Binder design against a Planctomycetota S-adenosylmethionine decarboxylase

The starting design is a 72-residue minibinder that lays two helices across the β-strands of its target, S-adenosylmethionine decarboxylase from Planctomycetota.

Target sequence: MPNFHQHLIFNGVVSNVPASAEDCRRWLDALVPKIHMETLVPARAVYCDDPGNEGVTGVVVISTSHAAFHYWEPKSENPNRLSFCLYSCAPFDPQVVIDHIDEFWSIQDCRWKLFDRGWDVLDVTPQLELATAM

Starting design: GEASKLSAKEFFEKQMKMSSKLIEELAEDIENNGGNEDSRIFFIEAQIALFEHLLIDYEFLKEEEEEEIEEN

Here is the predicted structure of the unmutated complex.
């Protein structure tokens, strides 16, 4: 089998304000079966209440893989931003990942890249359309 | 002015500070539960994930910042 080391990097502006860090944690855990993987250690997410930096940070650990995010609340100095990454030693469909983000966060604008890190760091970002419920 | 976005450095610093909150909770987990295997794995892997995210995202934002300066 080819040795896969795929890394998706996402930055966007989102319109949904999660009710809690726990809702974000559940969202992150729910990604894992959609990309046909198995959680090694369940996701953790924490609310940051620092003035100007209010939001949620979370991580999930998948076998030899991981995903992480930072979300900033509207009242922060970086309002409505979502920063997300997913690294995996197994292939995953970036469309599934972007759709999972959009379903929960309601993406308004975004930029993302997919890298192959098997030997060199190569940008292999496919041309995808962002799925919306419009 | 109001149209100014966070610089790449400012964004990096905000991500670092937000990440430290989670790292503190993971460290408390290890202290409180004697460092079981799951807690130790999570503590290490979460830091790797956050560090990788920070470095790659910083380079991406830095490139955008430089492109905007050149256009002006």
């Amino acid at each position: 089998m080819p040795n896969f080391h795929q890394h998706l990097i996402f930055n966007g502006v989102v319109s949904n304000v999660p009710a809690s860090a726990e809702d974000c944690r559940r969202w992150l855990d729910a990604l894992v079966p959609k990309i046909h993987m198995e959680t090694l250690v369940p996701a953790r997410a924490v609310y940051c209440d620092d003035p100007g930096n209010e939001g949620v940070t979370g991580v999930v650990v998948i076998s030899t893989s991981h995903a992480a995010f930072h979300y900033w609340e509207p009242k922060s100095e970086n309002p409505n931003r979502l920063s997300f990454c997913l690294y995996s030693c197994a292939p995953f469909d970036p469309q599934v990942v972007i759709d999972h983000i959009d379903e929960f966060w309601s993406i308004q604008d975004c930029r993302w890249k997919l890298f192959d890190r098997g030997w060199d760091v190569l940008d292999v970002t496919p041309q995808l359309e962002l799925a919306t419920a419009m | 002015g109001e149209a100014s976005k966070l610089s790449a450095k400012e964004f990096f610093e905000k991500q670092m500070k937000m990440s430290s909150k989670l790292i503190e909770e993971l460290a408390e987990d290890i202290e409180n539960n004697g460092g079981n295997e799951d807690s130790r794995i999570f503590f290490i892997e979460a830091q790797i994930a956050l560090f990788e995210h920070l470095l790659i995202d910083y380079e991406f934002l830095k490139e955008e910042e430089e492109e905007e300066i050149e256009e002006n």

Helix 1 runs from the target's W72 and H70 toward its V46 and R44. Helix 2 returns past the target's V61, H66 and I9 to its R111. All structures and binding outcomes here are model predictions, and none has been measured in an assay. Each candidate is built from, and compared with, the working design, meaning the best so far.

Candidate 1. A49→Y mutates a helix 2 alanine that rests against the target's H66. The candidate is predicted to bind worse, and the model cannot place it with confidence. A tyrosine ring probably needs more room than this spot offers. A49 stays.

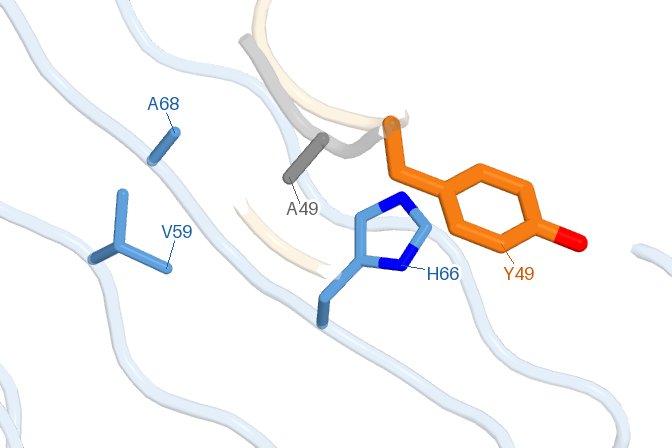
A49→Y overlaid on the earlier pose near the target's V59, H66 and A68, with the old side chain gray, the new one orange and target residues blue. Each close-up shows one of several predicted models, with close polar atoms joined by dashes; the text goes by what most predictions agree on, which may be fewer bonds.

Candidate 2. I56→Y changes a helix 2 residue that lies on the target's H7 and I9. This mutation is predicted to strengthen binding. The tyrosine keeps both partners and reaches the target's F115 and V121, suggesting that the longer aromatic side chain covers nonpolar surface that isoleucine leaves open. Elsewhere, the binder's H53 gains contact with the target's H70, while its E52 leaves the target's H7. Y56 joins the working design.

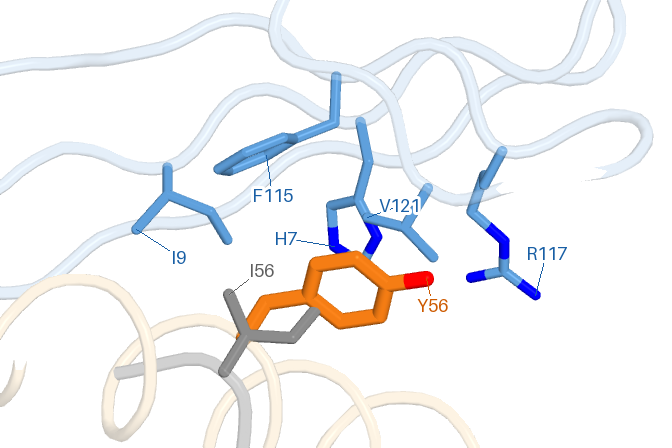
I56→Y with the target's H7, I9, F115, R117 and V121.

Candidate 3. K9→P replaces a helix 1 lysine that has no lasting contact with the target. Predicted binding is essentially unchanged. The proline also stays clear, though the binder's Y56 now meets the target's R117. Proline usually disrupts helices, but is probably tolerated this close to the start of one. It is not kept.

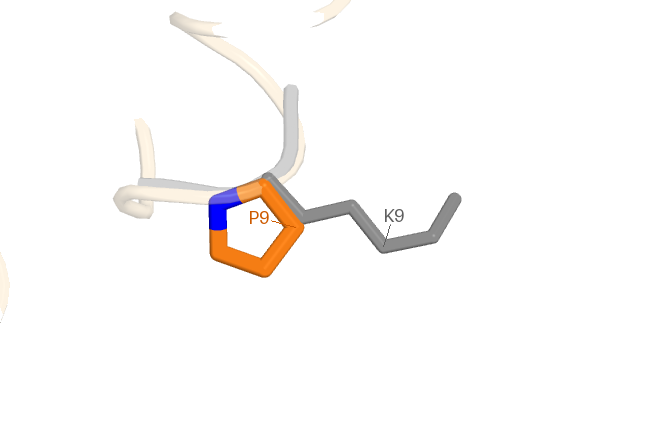
K9→P, with no target residue near enough to draw.

Candidate 4. A3→L and L22→K come together. A3, in the binder's N-terminal loop, is free of the target, while L22 in helix 1 covers the target's R44, V46, T57, G58 and V59. By the model, the candidate is far less likely to bind, and its placement is uncertain. Burying a positive charge among valines and beside an arginine is a plausible cause, although the pairing does not isolate it. Both mutations are dropped.

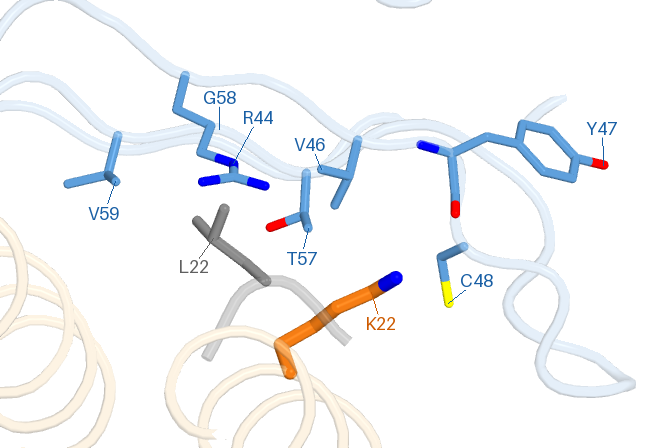
L22→K with the target's R44, V46, T57, G58 and V59.

Candidate 5. E64→H alters a helix 2 glutamate that only grazes the target's R111 in the current model. Binding is predicted to weaken greatly, and no reliable pose emerges. So marginal a contact does not explain so large an effect. E64 stays.

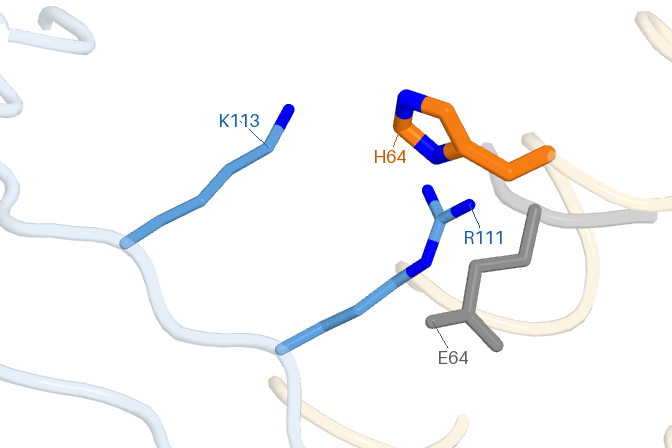
E64→H overlaid on the earlier pose near the target's R111 and K113.

Candidate 6. F60→Y adds a hydroxyl to a helix 2 ring that sits among the target's I9, N11, R111, W112 and K113. The candidate is predicted to bind more weakly. The tyrosine retains only K113. The binder's E63 also loses its salt bridge to that lysine, and its H53 parts from the target's H70. The site seems to fit phenylalanine closely, so that an added polar tip displaces the ring. F60 stays.

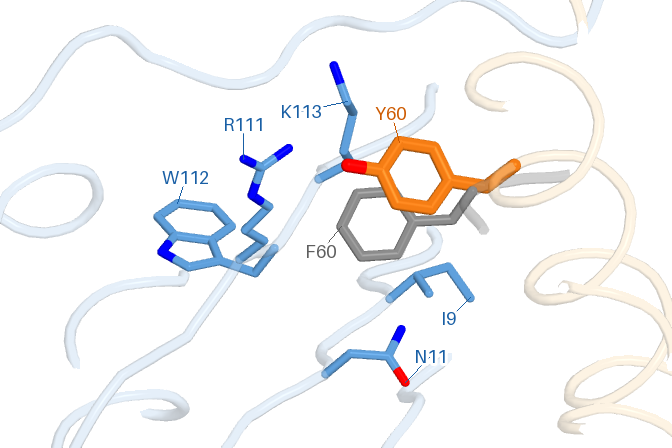
F60→Y with the target's I9, N11, R111, W112 and K113.

Candidate 7. L22→F puts a ring where leucine covers the target's R44, V46, T57, G58 and V59. This candidate is predicted to bind much more tightly. Phenylalanine has the same partners, so the gain probably comes from covering them more fully: a glycine leaves a hollow in a strand's surface that suits a broad nonpolar side chain. New hydrogen bonds link the binder's S19 to the target's H70 and its Y56 to the target's R117, though its H53 loses contact with H70. F22 is carried forward.

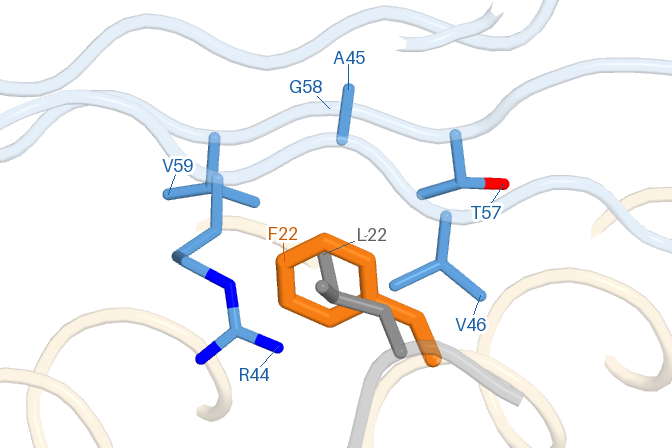
L22→F with the target's R44, V46, T57, G58 and V59.

Candidate 8. F51→R swaps a helix 2 phenylalanine that does not engage the target. The model predicts no real change in binding. The arginine makes no contact either, which likely explains why such different chemistry matters so little. F51 stays.

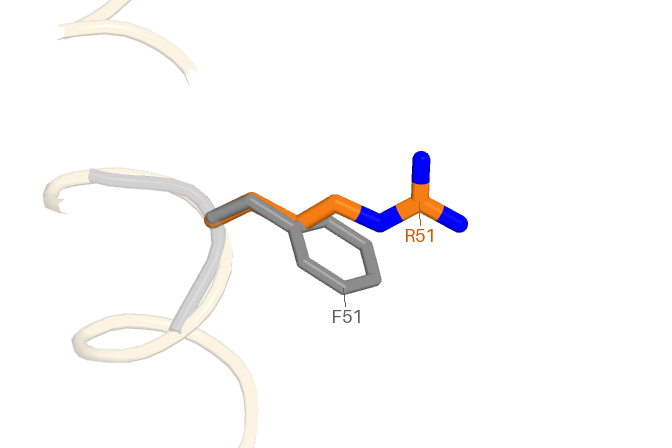
F51→R, with no target residue in drawing range.

Candidate 9. F42→W and E64→D change opposite ends of helix 2. F42 lies against the target's V41, R44, V59 and V61, and E64 here forms a salt bridge with the target's R111. The pair is predicted to destabilize the complex severely. Both new residues keep the old contacts, salt bridge included, so the contacts do not explain the loss, and neither mutation can be singled out. Neither is kept.

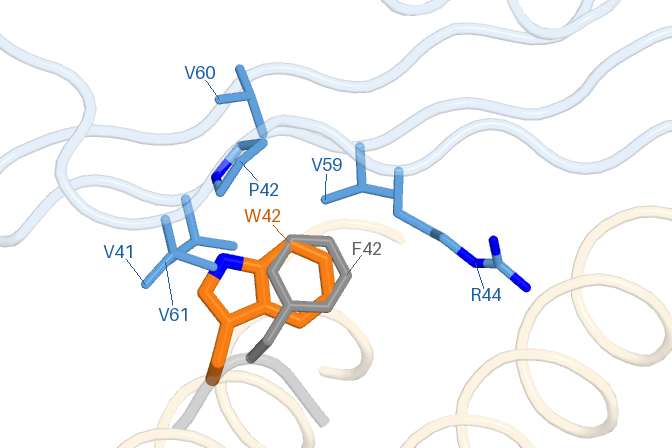
F42→W with the target's V41, R44, V59 and V61.

Candidate 10. F60→L removes the ring that contacts the target's I9, R111 and K113. The candidate is predicted to bind far worse, and the model settles on no dependable pose. Taken with the tyrosine result, this suggests that the site needs a flat, wholly nonpolar ring, which can lie along the aliphatic stems of arginine and lysine. F60 is retained.

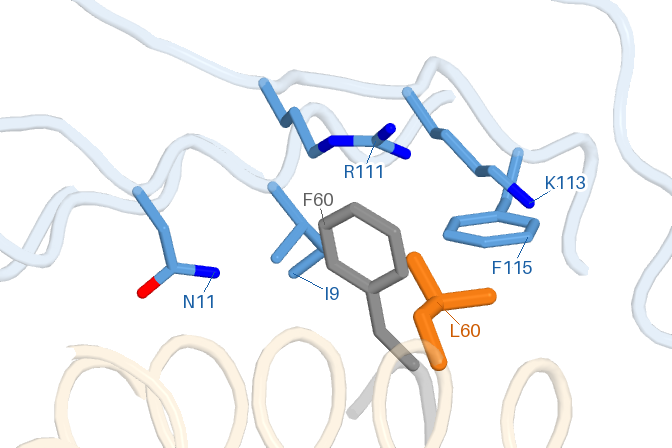
F60→L overlaid on the earlier pose near the target's I9, R111 and K113.

Candidate 11. D29→Q neutralizes a helix 1 aspartate that forms a salt bridge with the target's R44. By the model, binding becomes much less likely, and the binder's position is uncertain. Glutamine can hydrogen bond but cannot offset arginine's charge, so the ion pair probably helps anchor this end of the helix. D29 stays.

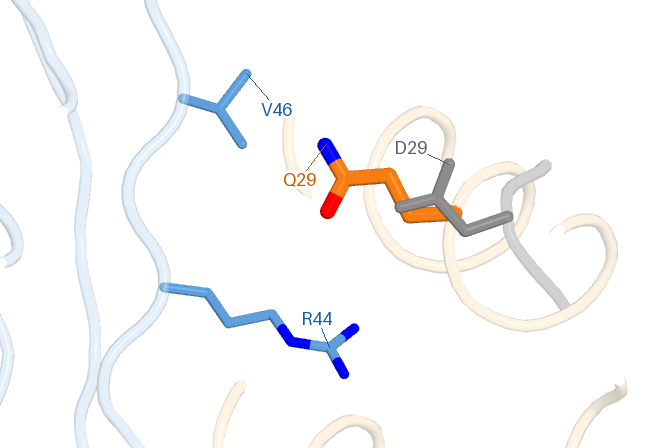
D29→Q with the target's R44 and V46.

Candidate 12. F42→I puts a smaller, branched side chain in place of the ring touching the target's V41, R44, V59 and V61. The mutation is predicted to weaken binding. Isoleucine loses V59 and keeps the others, while the binder's D38 picks up the target's V41. It is probably too short to span the valine patch. F42 stays.

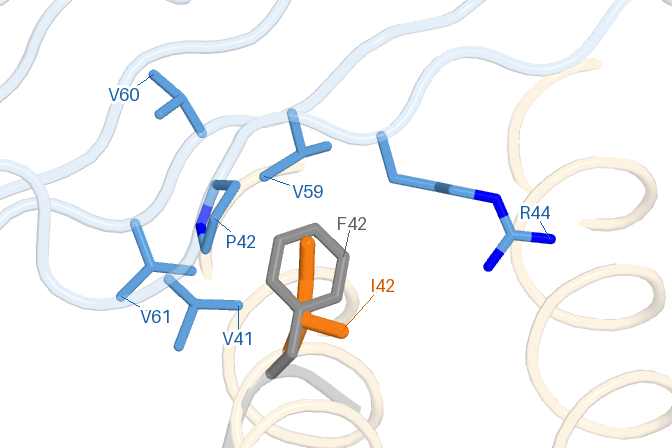
F42→I with the target's V41, R44, V59 and V61.

Candidate 13. A3→L in the N-terminal loop is paired with I44→R in helix 2, and neither original residue holds a contact with the target. Together they are predicted to stabilize the complex. L3 now settles against the target's N11, G12, V13 and R81, while the binder's new arginine stays off the interface. The added nonpolar contact is the likelier source of the gain, though neither mutation is tested alone. The result also casts more suspicion on K22 in candidate 4. Both mutations enter the working design.

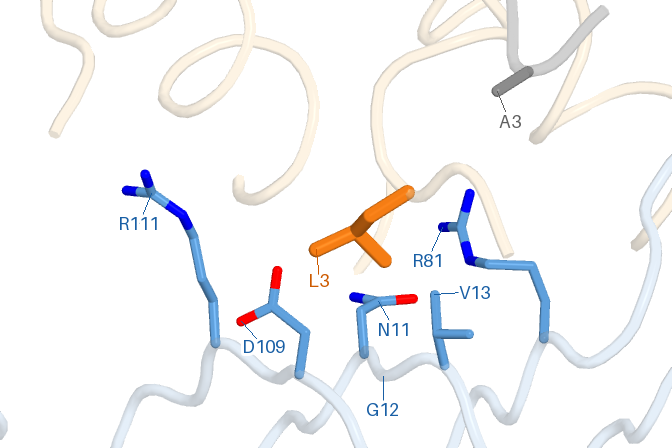
A3→L, with the old binder overlaid on the new pose, near the target's N11, G12, V13 and R81.

Candidate 14. E64→L removes the glutamate's salt bridge to the target's R111. Predicted binding stays about level. Leucine still leans on R111, while the binder's L3 and L26 lose the target's V13 and R44, respectively. The charge at position 64 thus appears dispensable, and its removal is unlikely to explain the histidine result. E64 is kept.

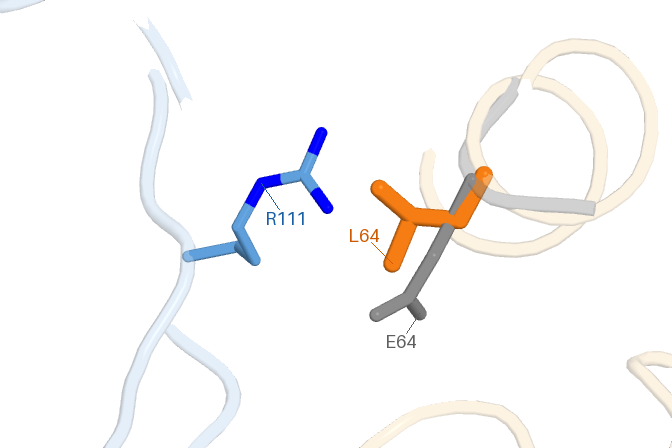
E64→L with the target's R111.

Candidate 15. L3→I and A49→N alter the loop leucine on the target's N11, G12, V13 and R81, and the helix 2 alanine on the target's H66. The candidate is predicted to bind far more weakly and has no trustworthy pose. Crowding at position 49 would agree with candidate 1, but isoleucine's different branching could also matter. Both mutations are discarded.

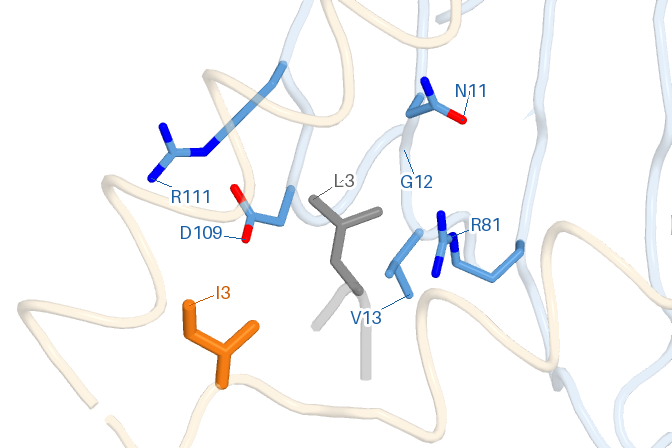
L3→I overlaid on the earlier pose near the target's N11, G12, V13 and R81.

Candidate 16. F51→R returns on the updated working design, where F51 still lies off the interface. Again, predicted binding hardly moves. The arginine finds no partner, and the binder's L3 loses the target's V13 at no evident cost. F51 stays.

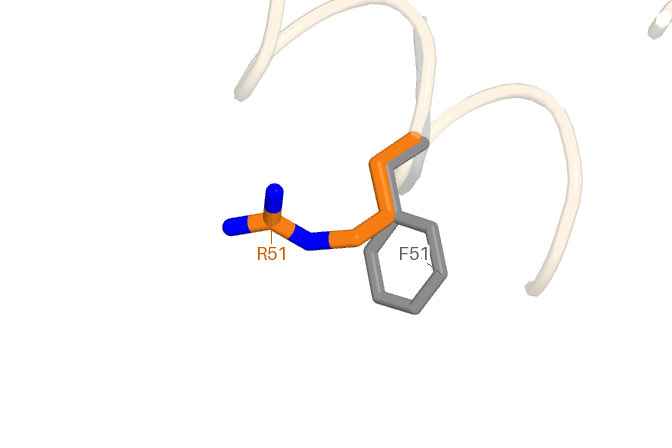
F51→R, with no target residue close enough to show.

Candidate 17. L26→H and I48→K replace a helix 1 leucine resting on the target's R44 and a helix 2 isoleucine that brushes the target's H66. The pair is predicted to weaken binding sharply, leaving the pose unresolved. Each trades a nonpolar side chain for a polar one, which could disturb the interface or the binder's own packing, but their effects cannot be separated. Neither is kept.

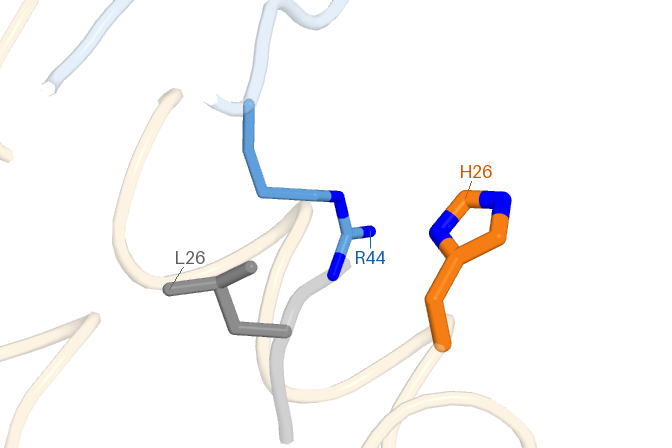
L26→H overlaid on the earlier pose near the target's R44.

Candidate 18. D38→E and F51→R both fall in helix 2, where D38 skims the target's V41 and F51 has no target partner. The candidate is predicted to bind about as well as the working design. The longer glutamate makes fuller contact with V41, and R51 stays clear. The binder's M18 trades the target's N53 and T57 for V56, and its L3 loses the target's V13. An acid beside a valine probably adds little. The working design stands.

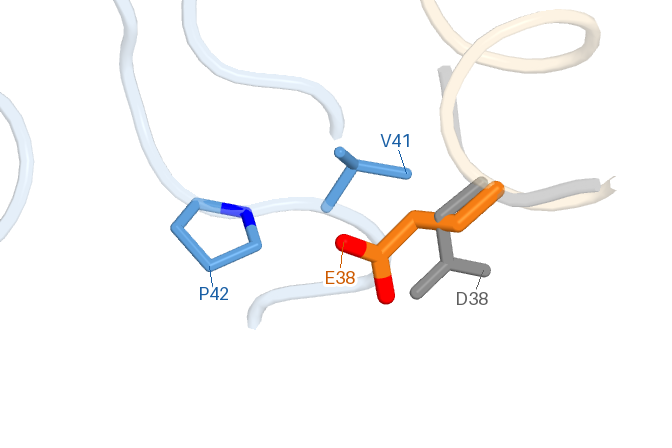
D38→E with the target's V41 and P42.

Candidate 19. E45→T, at a helix 2 residue touching the target's V61, is combined with F51→R, away from the interface. Binding is predicted to be much the same. Threonine keeps V61, R51 remains unengaged, and the binder's D38 meets the target's V41. Position 45 seems to need neither glutamate's length nor its charge. Neither mutation is adopted.

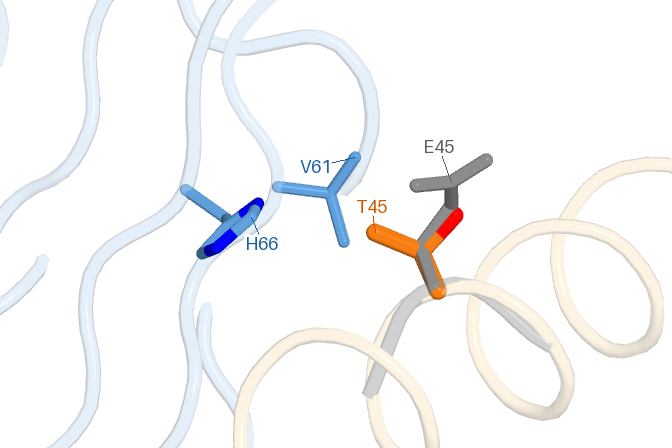
E45→T with the target's V61 and H66.

The best design overall is candidate 13, which carries A3→L, L22→F, I44→R and I56→Y. It is predicted to bind far better than the start, and the model is confident of its interface.

Final design: GELSKLSAKEFFEKQMKMSSKFIEELAEDIENNGGNEDSRIFFREAQIALFEHLLYDYEFLKEEEEEEIEEN

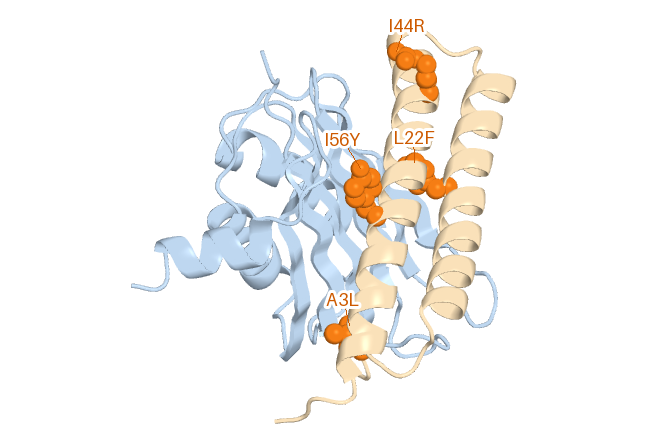
The final complex, with the target pale blue, the binder pale orange and the side chains that differ from the start as orange spheres.

The predictions favor a binder that covers this target's strands with well-fitted aromatic rings. They favor phenylalanine at binder position 22 over the target's V46, G58 and V59, at 42 across its valine patch, and at 60 against its I9, R111 and K113. Tyrosine suits position 56, where it can lie on the target's H7 and I9 and hydrogen bond to its R117. Aspartate is preferred at 29, opposite the target's R44, and alanine at 49, against its H66. Leucine at 3 probably adds a useful contact near the target's G12 and R81. The binder's F11, Q15, M18 and H53 also line the interface, but are untested.

The predictions argue against aliphatic replacements at 42 or 60, a hydroxyl at 60, bulk at 49 and loss of the charge at 29. Lysine at 22 and polar residues at 26 and 48 are suspect, though tested only in paired mutations. Position 64 accepts glutamate or leucine but disfavors histidine, while positions 9, 38, 45 and 51 tolerate the substitutions tried without a predicted gain.